# Reshaping a nanobody's interface with a lipoprotein

The starting design is a 123-residue nanobody that rests its CDR2 and CDR3 loops against the strands and a neighbouring helix of its target, a lipoprotein. All structures and binding effects described here are computed, and only experiments could confirm them.

Target sequence, possibly a single domain: MKTRLLSTAIAAATLLALPATAACYADYKAKQDNPLKLHYGVIELPDVACGSAQDAAPEVSRRIAADGWTLLNVLGVFDDAGLDERKASAGPYFLRY

Starting nanobody: EVQLVESGGGLVQAGGSLRLFCAASGFTVSSYNVSWLRQAPGKRREWVALIATDGDTYYADSVKDRFTISRDNAKNTVSLQMNSLKPEDTAIYFCARGGRYSISTAVEAYLYWGQGTQVTVSS

Backbone model:
């Protein structure tokens, strides 16, 4: 007769399909000193940094530091839907780092 | 129509104080980054101070700790408190609107300007 194990396998399969939906970005403000320079940028995040602006800040700070930028703050985290409205404002710092 | 109108300029002795006001219409001052810039006689226009949409403030090194930018959302105004004024602070001061997101110390980043208010600091 037929087995009854099929129902429990469905829940496990859904855990592996989620990575395709996890595009995540932050926008941020950064500075350089002497003289003061400011920029606004947009950066793509790994999932582990995507929980909040606070979770994103160490990742963003590390990546922009290579060009001598100090992170002021992360403004927010968002998905693909937030890219278009920010692209012109970020300019050369749109997905640069 | 976006408009910015500066006021509060005048003649003051070195070491004195002035407060400038920028009355905005056609936009909400809390929704855009707003700066003060200035042009001294014979010099190019330079950035002075910025208040960002999130309320953070930034200052040029030459005015840091002497000037304070602030915002009054109820009156839709931005102000610049200028203390410990020096003769080199003599300039026309302009209020200018930046972007919603972008922050910049570059003069060319600002597309909407007031007519300016004269500040003269005598020695």
């Amino acid at each position: 007769m037929k087995t009854r194990l099929l129902s429990t396998a469905i829940a496990a399969a859904t855990l592996l399909a989620l990575p395709a939906t996890a595009a995540c970005y932050a926008d941020y403000k950064a500075k350089q000193d002497n003289p003061l320079k400011l920029h606004y940028g947009v950066i793509e995040l790994p999932d582990v940094a995507c929980g909040s602006a606070q979770d994103a800040a160490p990742e963003v700070s590390r990546r922009i530091a290579a060009d001598g930028w100090t992170l002021l703050n992360v403004l927010g985290v968002f998905d693909d839907a937030g890219l278009d409205e920010r692209k012109a404002s970020a300019g050369p710092y749109f997905l640069r780092y | 129509e976006v408009q910015l109108v500066e006021s509060g300029g005048g003649l003051v002795q070195a070491g004195g104080s002035l407060r400038l006001f920028c009355a905005a219409s056609g936009f909400t001052v809390s929704s855009y980054n707003v700066s003060w810039l200035r042009q001294a006689p014979g010099k190019r226009r330079e950035w002075v101070a910025l208040i960002a949409t999130d309320g953070d403030t930034y200052y040029a090194d030459s005015v840091k700790d002497r000037f304070t930018i602030s915002r009054d959302n109820a009156k839709n105004t931005v102000s610049l408190q200028m203390n410990s004024l020096k003769p080199e602070d003599t300039a026309i001061y302009f209020c200018a609107r930046g972007g919603r997101y972008s922050i910049s110390t570059a003069v060319e980043a600002y597309l909407y300007w007031g007519q300016g208010t004269q500040v003269t600091v005598s020695s």

Numbering runs sequentially along each chain, not by an antibody scheme. In CDR2, Asp54 and Asp56 form salt bridges with target Lys29, while Tyr58 hydrogen-bonds to that lysine and lies against target Leu38 and Leu72. Framework Trp47 meets target Leu36.

In CDR3, Tyr101 spans target Tyr40 and the helix residues Glu85, Arg86 and Ser89. Binder Ser102 touches target Ser89, binder Ile103 sits on target Lys29, Leu38 and His39, and binder Thr105 also meets Leu38. Each candidate is built on and compared with the baseline, the best design so far.

## CDR3 along the helix and strands

The first candidate combines D56E, Y101R and S102N and is predicted to be neutral. Binder Arg101 keeps the tyrosine's neighbours and forms a salt bridge with target Glu85, but sits near the like charge of target Arg86. Binder Asn102 still touches target Ser89, while positions 56 and 58 lose their bonds to target Lys29. Gains and losses may cancel, and the baseline stays.

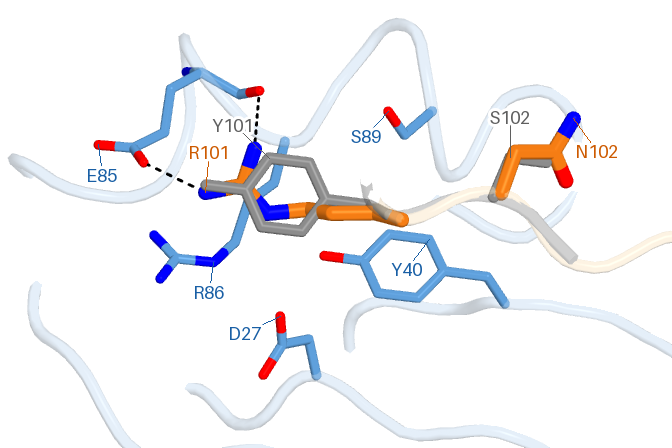
Y101R and S102N near target Tyr40, Glu85, Arg86 and Ser89, with old side chains gray, new ones orange and target residues blue. Dashes in these pictures mark polar contacts in a single prediction; the discussion ignores those that don't recur across predictions.

T105P is predicted to be deleterious. Proline touches target Leu38 just as threonine does, so the contacts do not explain the result. Proline lacks both a hydroxyl and a backbone NH and restricts the loop's shape, any of which could matter.

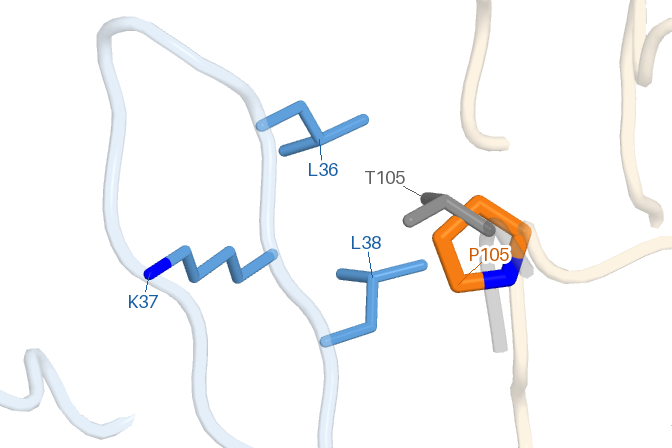
T105P beside target Leu36, Lys37 and Leu38.

With G99N and S102Q, the nanobody is predicted to bind better. Binder Asn99 reaches target Ala88 and Ser89, where glycine has no lasting contact, although Gln102 only grazes Ser89. Backbone hydrogen bonds appear from binder Tyr101 to target Ser89 and from binder Ile103 to target Tyr40, and binder Thr105 gains target Lys37. The whole loop seems better seated, though neither substitution can be credited alone. Both enter the baseline.

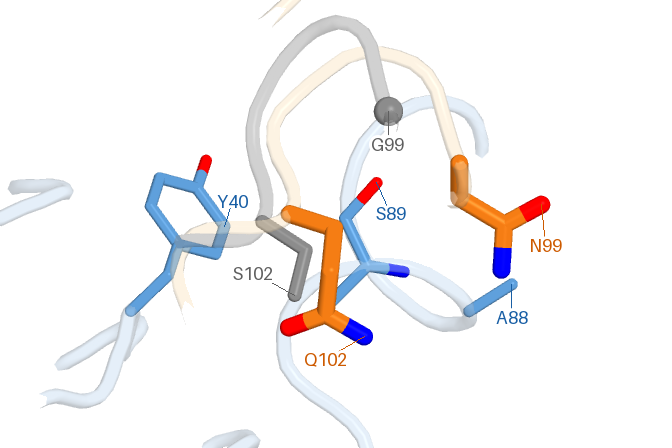
G99N and S102Q with target Tyr40, Ala88 and Ser89.

A52E, Q102Y and T105Y together are predicted to be strongly deleterious. In the baseline, binder Ala52 and Gln102 scarcely reach the target, while Thr105 lies against target Lys37 and Leu38 and hydrogen-bonds to the Leu38 backbone. The candidate cannot be placed reliably on the target, so crowding by the larger side chains is only a possible cause.

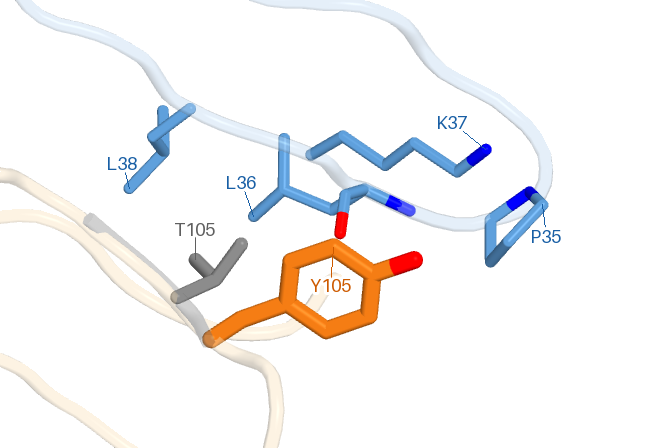
T105Y with target Pro35, Leu36, Lys37 and Leu38.

## CDR2 at target Lys29, and neighbouring loops

The D54Y candidate is predicted to bind far worse, and no dependable bound arrangement emerges. Tyrosine cannot reproduce the salt bridge from binder Asp54 to target Lys29, and the site may also have little room for a larger side chain.

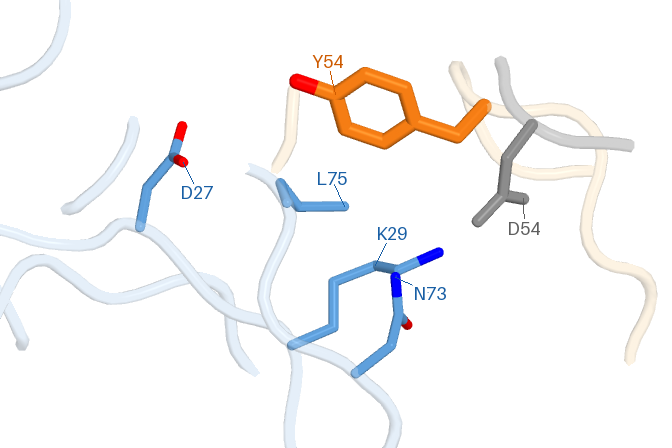
D54Y among target Asp27, Lys29, Asn73 and Leu75.

V34I, in CDR1, leaves predicted binding about the same. Neither valine nor isoleucine holds a contact with the target, and this conservative substitution is not adopted here.

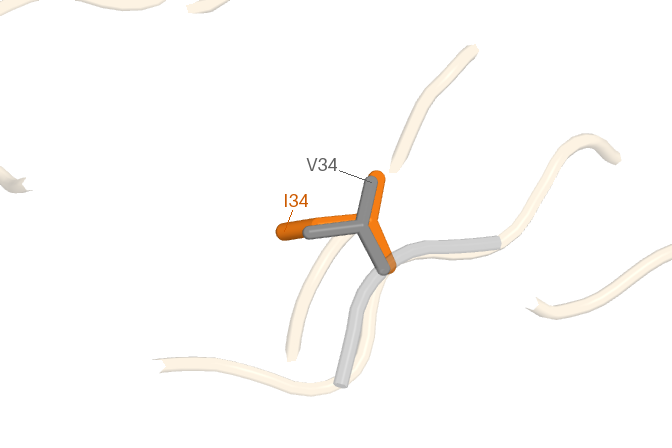
V34I, with no target residue near enough to draw.

Pairing Y58L with N99D is predicted to be neutral. Binder Leu58 keeps the hydrophobic contacts with target Leu38 and Leu72 but cannot hydrogen-bond to Lys29. Binder Asp99 bonds to target Ser89, and binder Asp54 picks up target Asn73 and Leu75. These gains may offset the backbone bonds lost at binder Tyr101 and Ile103. The baseline is unchanged.

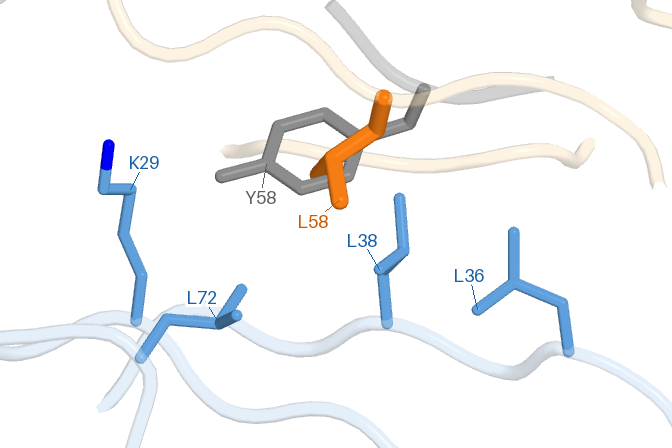
Y58L with target Lys29, Leu36, Leu38 and Leu72.

A candidate carrying D54E, N99L and Q102H is predicted to bind much worse. It lengthens the acid facing target Lys29, removes the polar amide beside target Ala88 and Ser89, and adds a ring at binder position 102. With no trustworthy model of the complex, the blame cannot be divided.

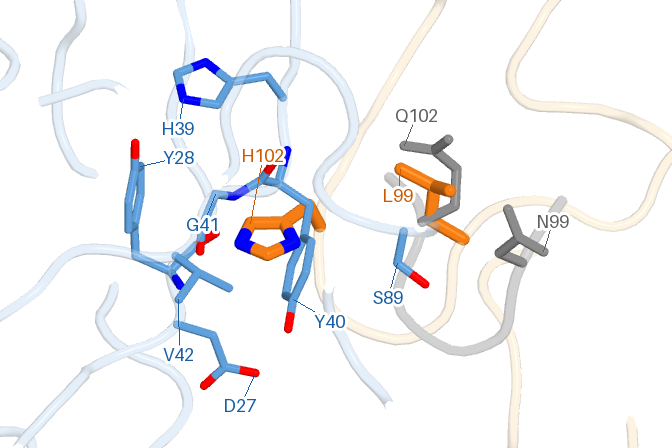
Q102H and N99L, overlaid on the earlier design's pose, near target His39, Tyr40 and Ser89.

## CDR3 around target Leu38 and Tyr40

Y101F with S104R is predicted to be deleterious. Binder Phe101 keeps the ring's contacts but has no hydroxyl to offer target Glu85. Binder Arg104 reaches target His39, whereas serine only brushes Leu38. Binder Ile103 and Thr105 also lose their hydrogen bonds to the target backbone, suggesting that one or both substitutions unsettle the loop.

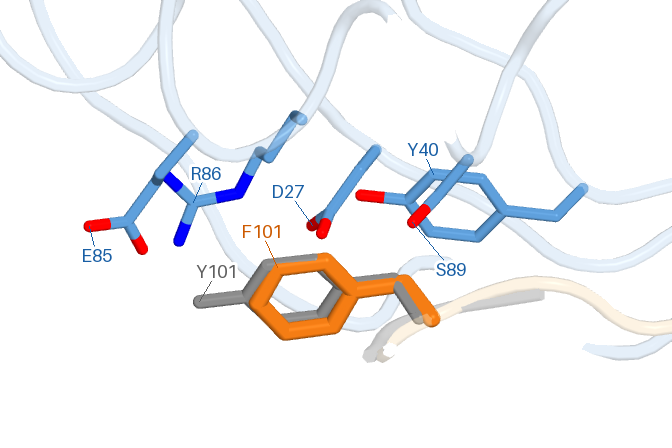
Y101F with target Tyr40, Glu85, Arg86 and Ser89.

For R100S plus T105I, the prediction is far worse binding, with no reliable placement on the target. Binder Arg100 only skims target Ser89 in the baseline. Isoleucine is branched like threonine but lacks a hydroxyl to bond with the backbone of target Leu38. That loss is a plausible cause, though the arginine could also support the loop's shape.

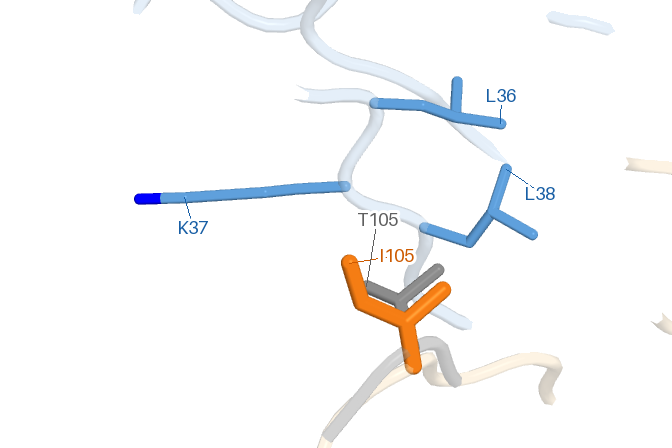
T105I, overlaid on the earlier design's pose, beside target Leu36, Lys37 and Leu38.

Y101T alone is predicted to be strongly deleterious. Threonine touches target Tyr40 and bonds to Ser89 but no longer reaches Glu85 or Arg86. Binder Asn99 loses target Ala88, and the hydrogen bonds from binder Ile103 and Thr105 disappear. Position 101 appears to need a side chain long enough to lie along the helix and steady the rest of CDR3.

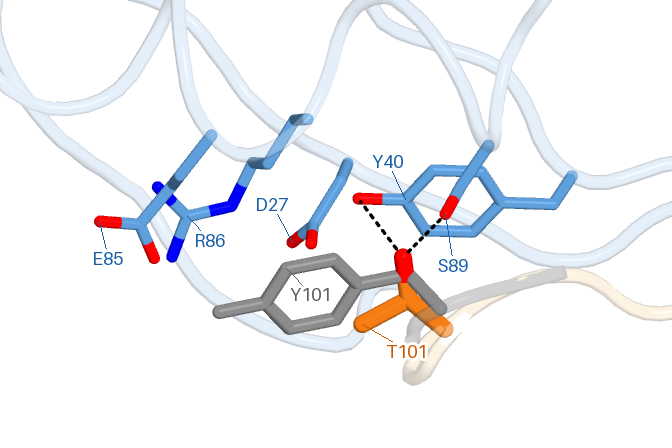
Y101T with target Tyr40, Glu85, Arg86 and Ser89.

I103W is predicted to be beneficial and joins the baseline. Tryptophan keeps isoleucine's contacts with target Lys29, Leu38 and Tyr40 and extends to His39 and Leu72. New hydrogen bonds link binder Gln102 to target Ser89, and binder Ser104 and Thr105 to the backbone of target Leu38. CDR2 gives up its salt bridges and hydrogen bond to target Lys29, so broader nonpolar contact and closer strand pairing apparently outweigh those polar links.

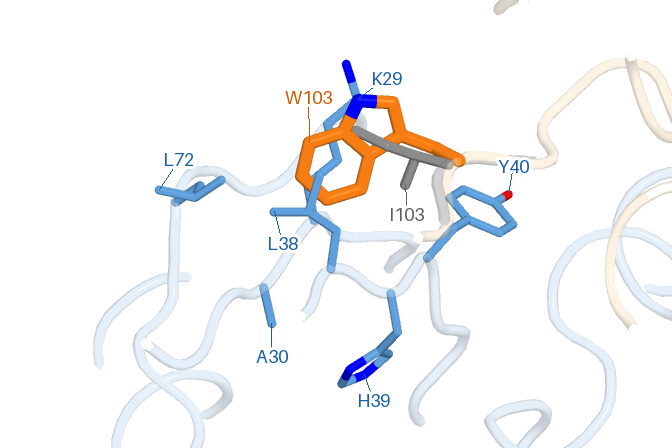
I103W among target Lys29, Leu38, His39, Tyr40 and Leu72.

N99H makes little difference to predicted binding and is not kept. Histidine touches target Ala88 as well as Ser89, the asparagine's only partner in this baseline. Binder Gln102 loses its backbone bond to Ser89, which may even out the trade.

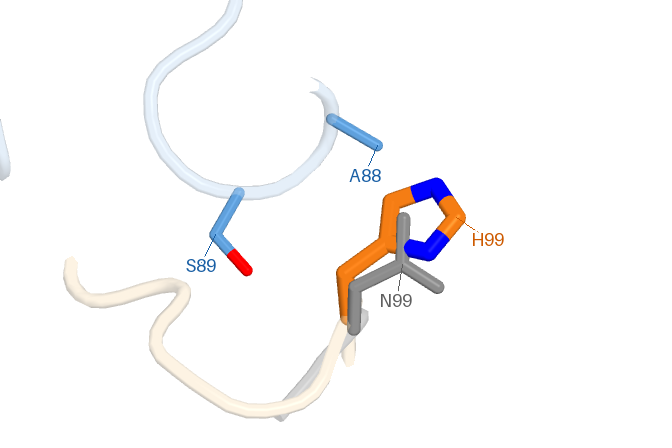
N99H beside target Ala88 and Ser89.

T105P, now on the Trp103 baseline, is predicted to be strongly deleterious. Proline still touches target Leu38 but loses Lys37 and threonine's hydrogen bonds to the Leu38 backbone. Binder Trp103 and Ser104 also lose their bonds to the strand, although the Asp54 salt bridge returns. Proline cannot donate a hydrogen bond, which probably costs more where the loop pairs closely with the strand.

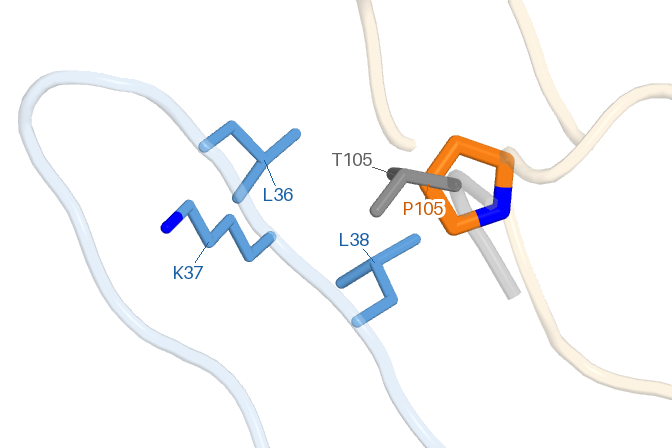
T105P next to target Leu36, Lys37 and Leu38.

Combining V34I, Q102S and W103F gives a candidate predicted to bind better, and all three are carried forward. Binder Phe103 keeps tryptophan's partners, adds contact with target Tyr40 and pairs its backbone with both His39 and Tyr40. Binder Asp54 regains target Lys29, binder Tyr58 regains target Leu72, and binder Asn99 bonds to the backbone of target Ala88.

On the binder, Ser102 makes only slight contact, Ile34 makes none that lasts, and Ser104 and Thr105 give up some bonding to target Leu38. The smaller ring may let CDR2 and CDR3 engage together, but its contribution is not isolated.

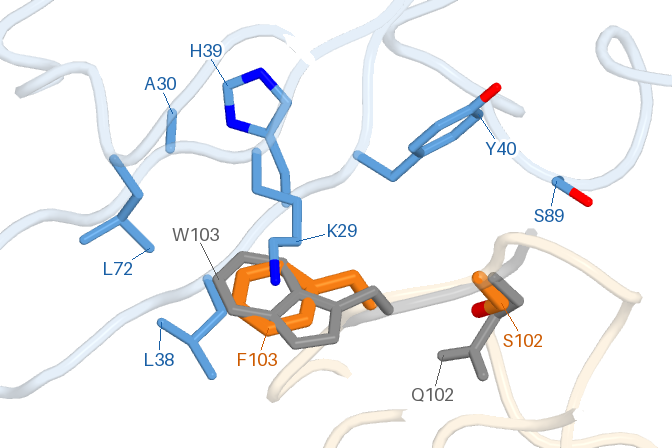
W103F and Q102S with target Lys29, Leu38, His39, Tyr40, Leu72 and Ser89.

## The aromatic positions of CDR2 and CDR3

Y58L, N99D and S104R are jointly predicted to be deleterious. Binder Leu58 loses target Leu72, binder Asp99 loses target Ala88, and binder Arg104 makes only glancing contacts. Hydrogen bonds to the backbones of target Tyr40 and Leu38 also go, although binder Asp56 regains its salt bridge. Y58L with N99D is neutral on an earlier baseline, which casts suspicion on S104R without proving it responsible.

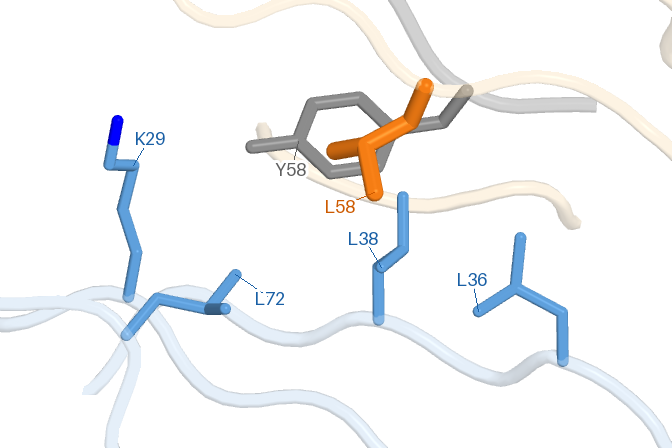
Y58L near target Lys29, Leu36, Leu38 and Leu72.

With R100Q and F103R, predicted binding is far worse. The nanobody shifts to a different pose, with Arg103 at target Pro19 and Ala20, and binder Gln100 just reaching target Cys50 and Gly51. A likely reason is that a positive charge is poorly suited to phenylalanine's site, between the target's leucines and its positively charged Lys29, though R100Q may contribute.

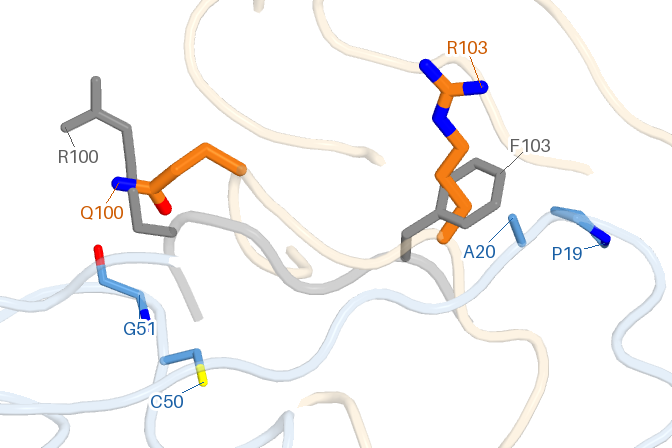
F103R and R100Q, with the old binder overlaid on the new pose, near target Pro19, Ala20, Cys50 and Gly51.

Y58F together with Y101R is predicted to be neutral, so the baseline stands. Binder Phe58 keeps target Leu38 and Leu72 and adds Leu36, suggesting that the hydroxyl is dispensable here. Binder Arg101 still spans target Tyr40, Glu85 and Arg86, where attraction to the glutamate may be offset by repulsion from the target's arginine.

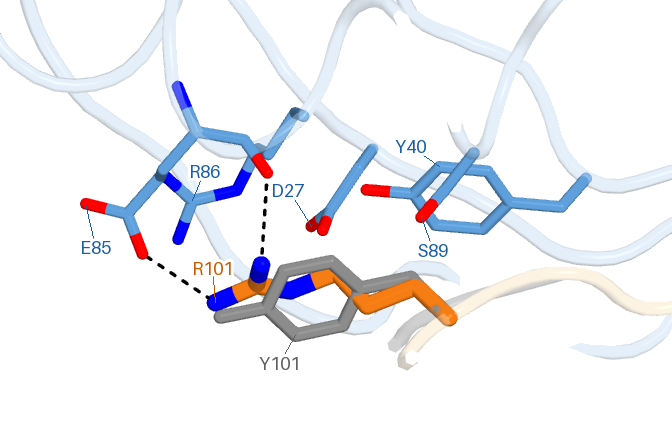
Y101R with target Tyr40, Glu85, Arg86 and Ser89.

## The interface as a whole

The best design overall carries V34I, G99N and I103F, with position 102 back at serine. It is predicted to bind far better than the starting nanobody, and its interface is modelled with confidence.

Final nanobody: EVQLVESGGGLVQAGGSLRLFCAASGFTVSSYNISWLRQAPGKRREWVALIATDGDTYYADSVKDRFTISRDNAKNTVSLQMNSLKPEDTAIYFCARGNRYSFSTAVEAYLYWGQGTQVTVSS

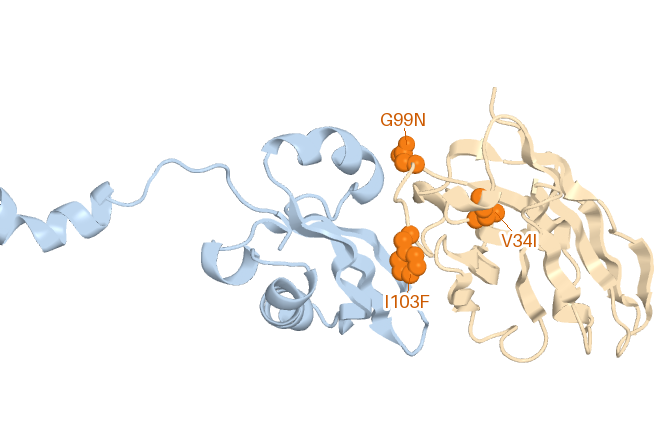
The final complex, with the target pale blue, the binder pale orange and side chains that differ from the start as orange spheres.

The predictions favor a CDR3 that pairs with the target strand from Lys37 to Tyr40 while also holding the helix. Binder position 103 does best with an aromatic ring against target Leu38, His39 and Leu72. Position 101 calls for a long side chain able to bond with target Glu85, such as tyrosine or arginine, and position 105 for threonine, which bonds to the strand's backbone. In supporting roles, binder Asn99 meets the helix, Asp54 faces target Lys29, and Trp47 and a hydrophobic side chain at 58 cover the target's leucines.

The predictions disfavor proline at binder position 105, a short side chain at 101 and tyrosine at 54. Arginine at 103 or 104 and larger residues at 105 also look worth avoiding, though that evidence comes only from combined substitutions.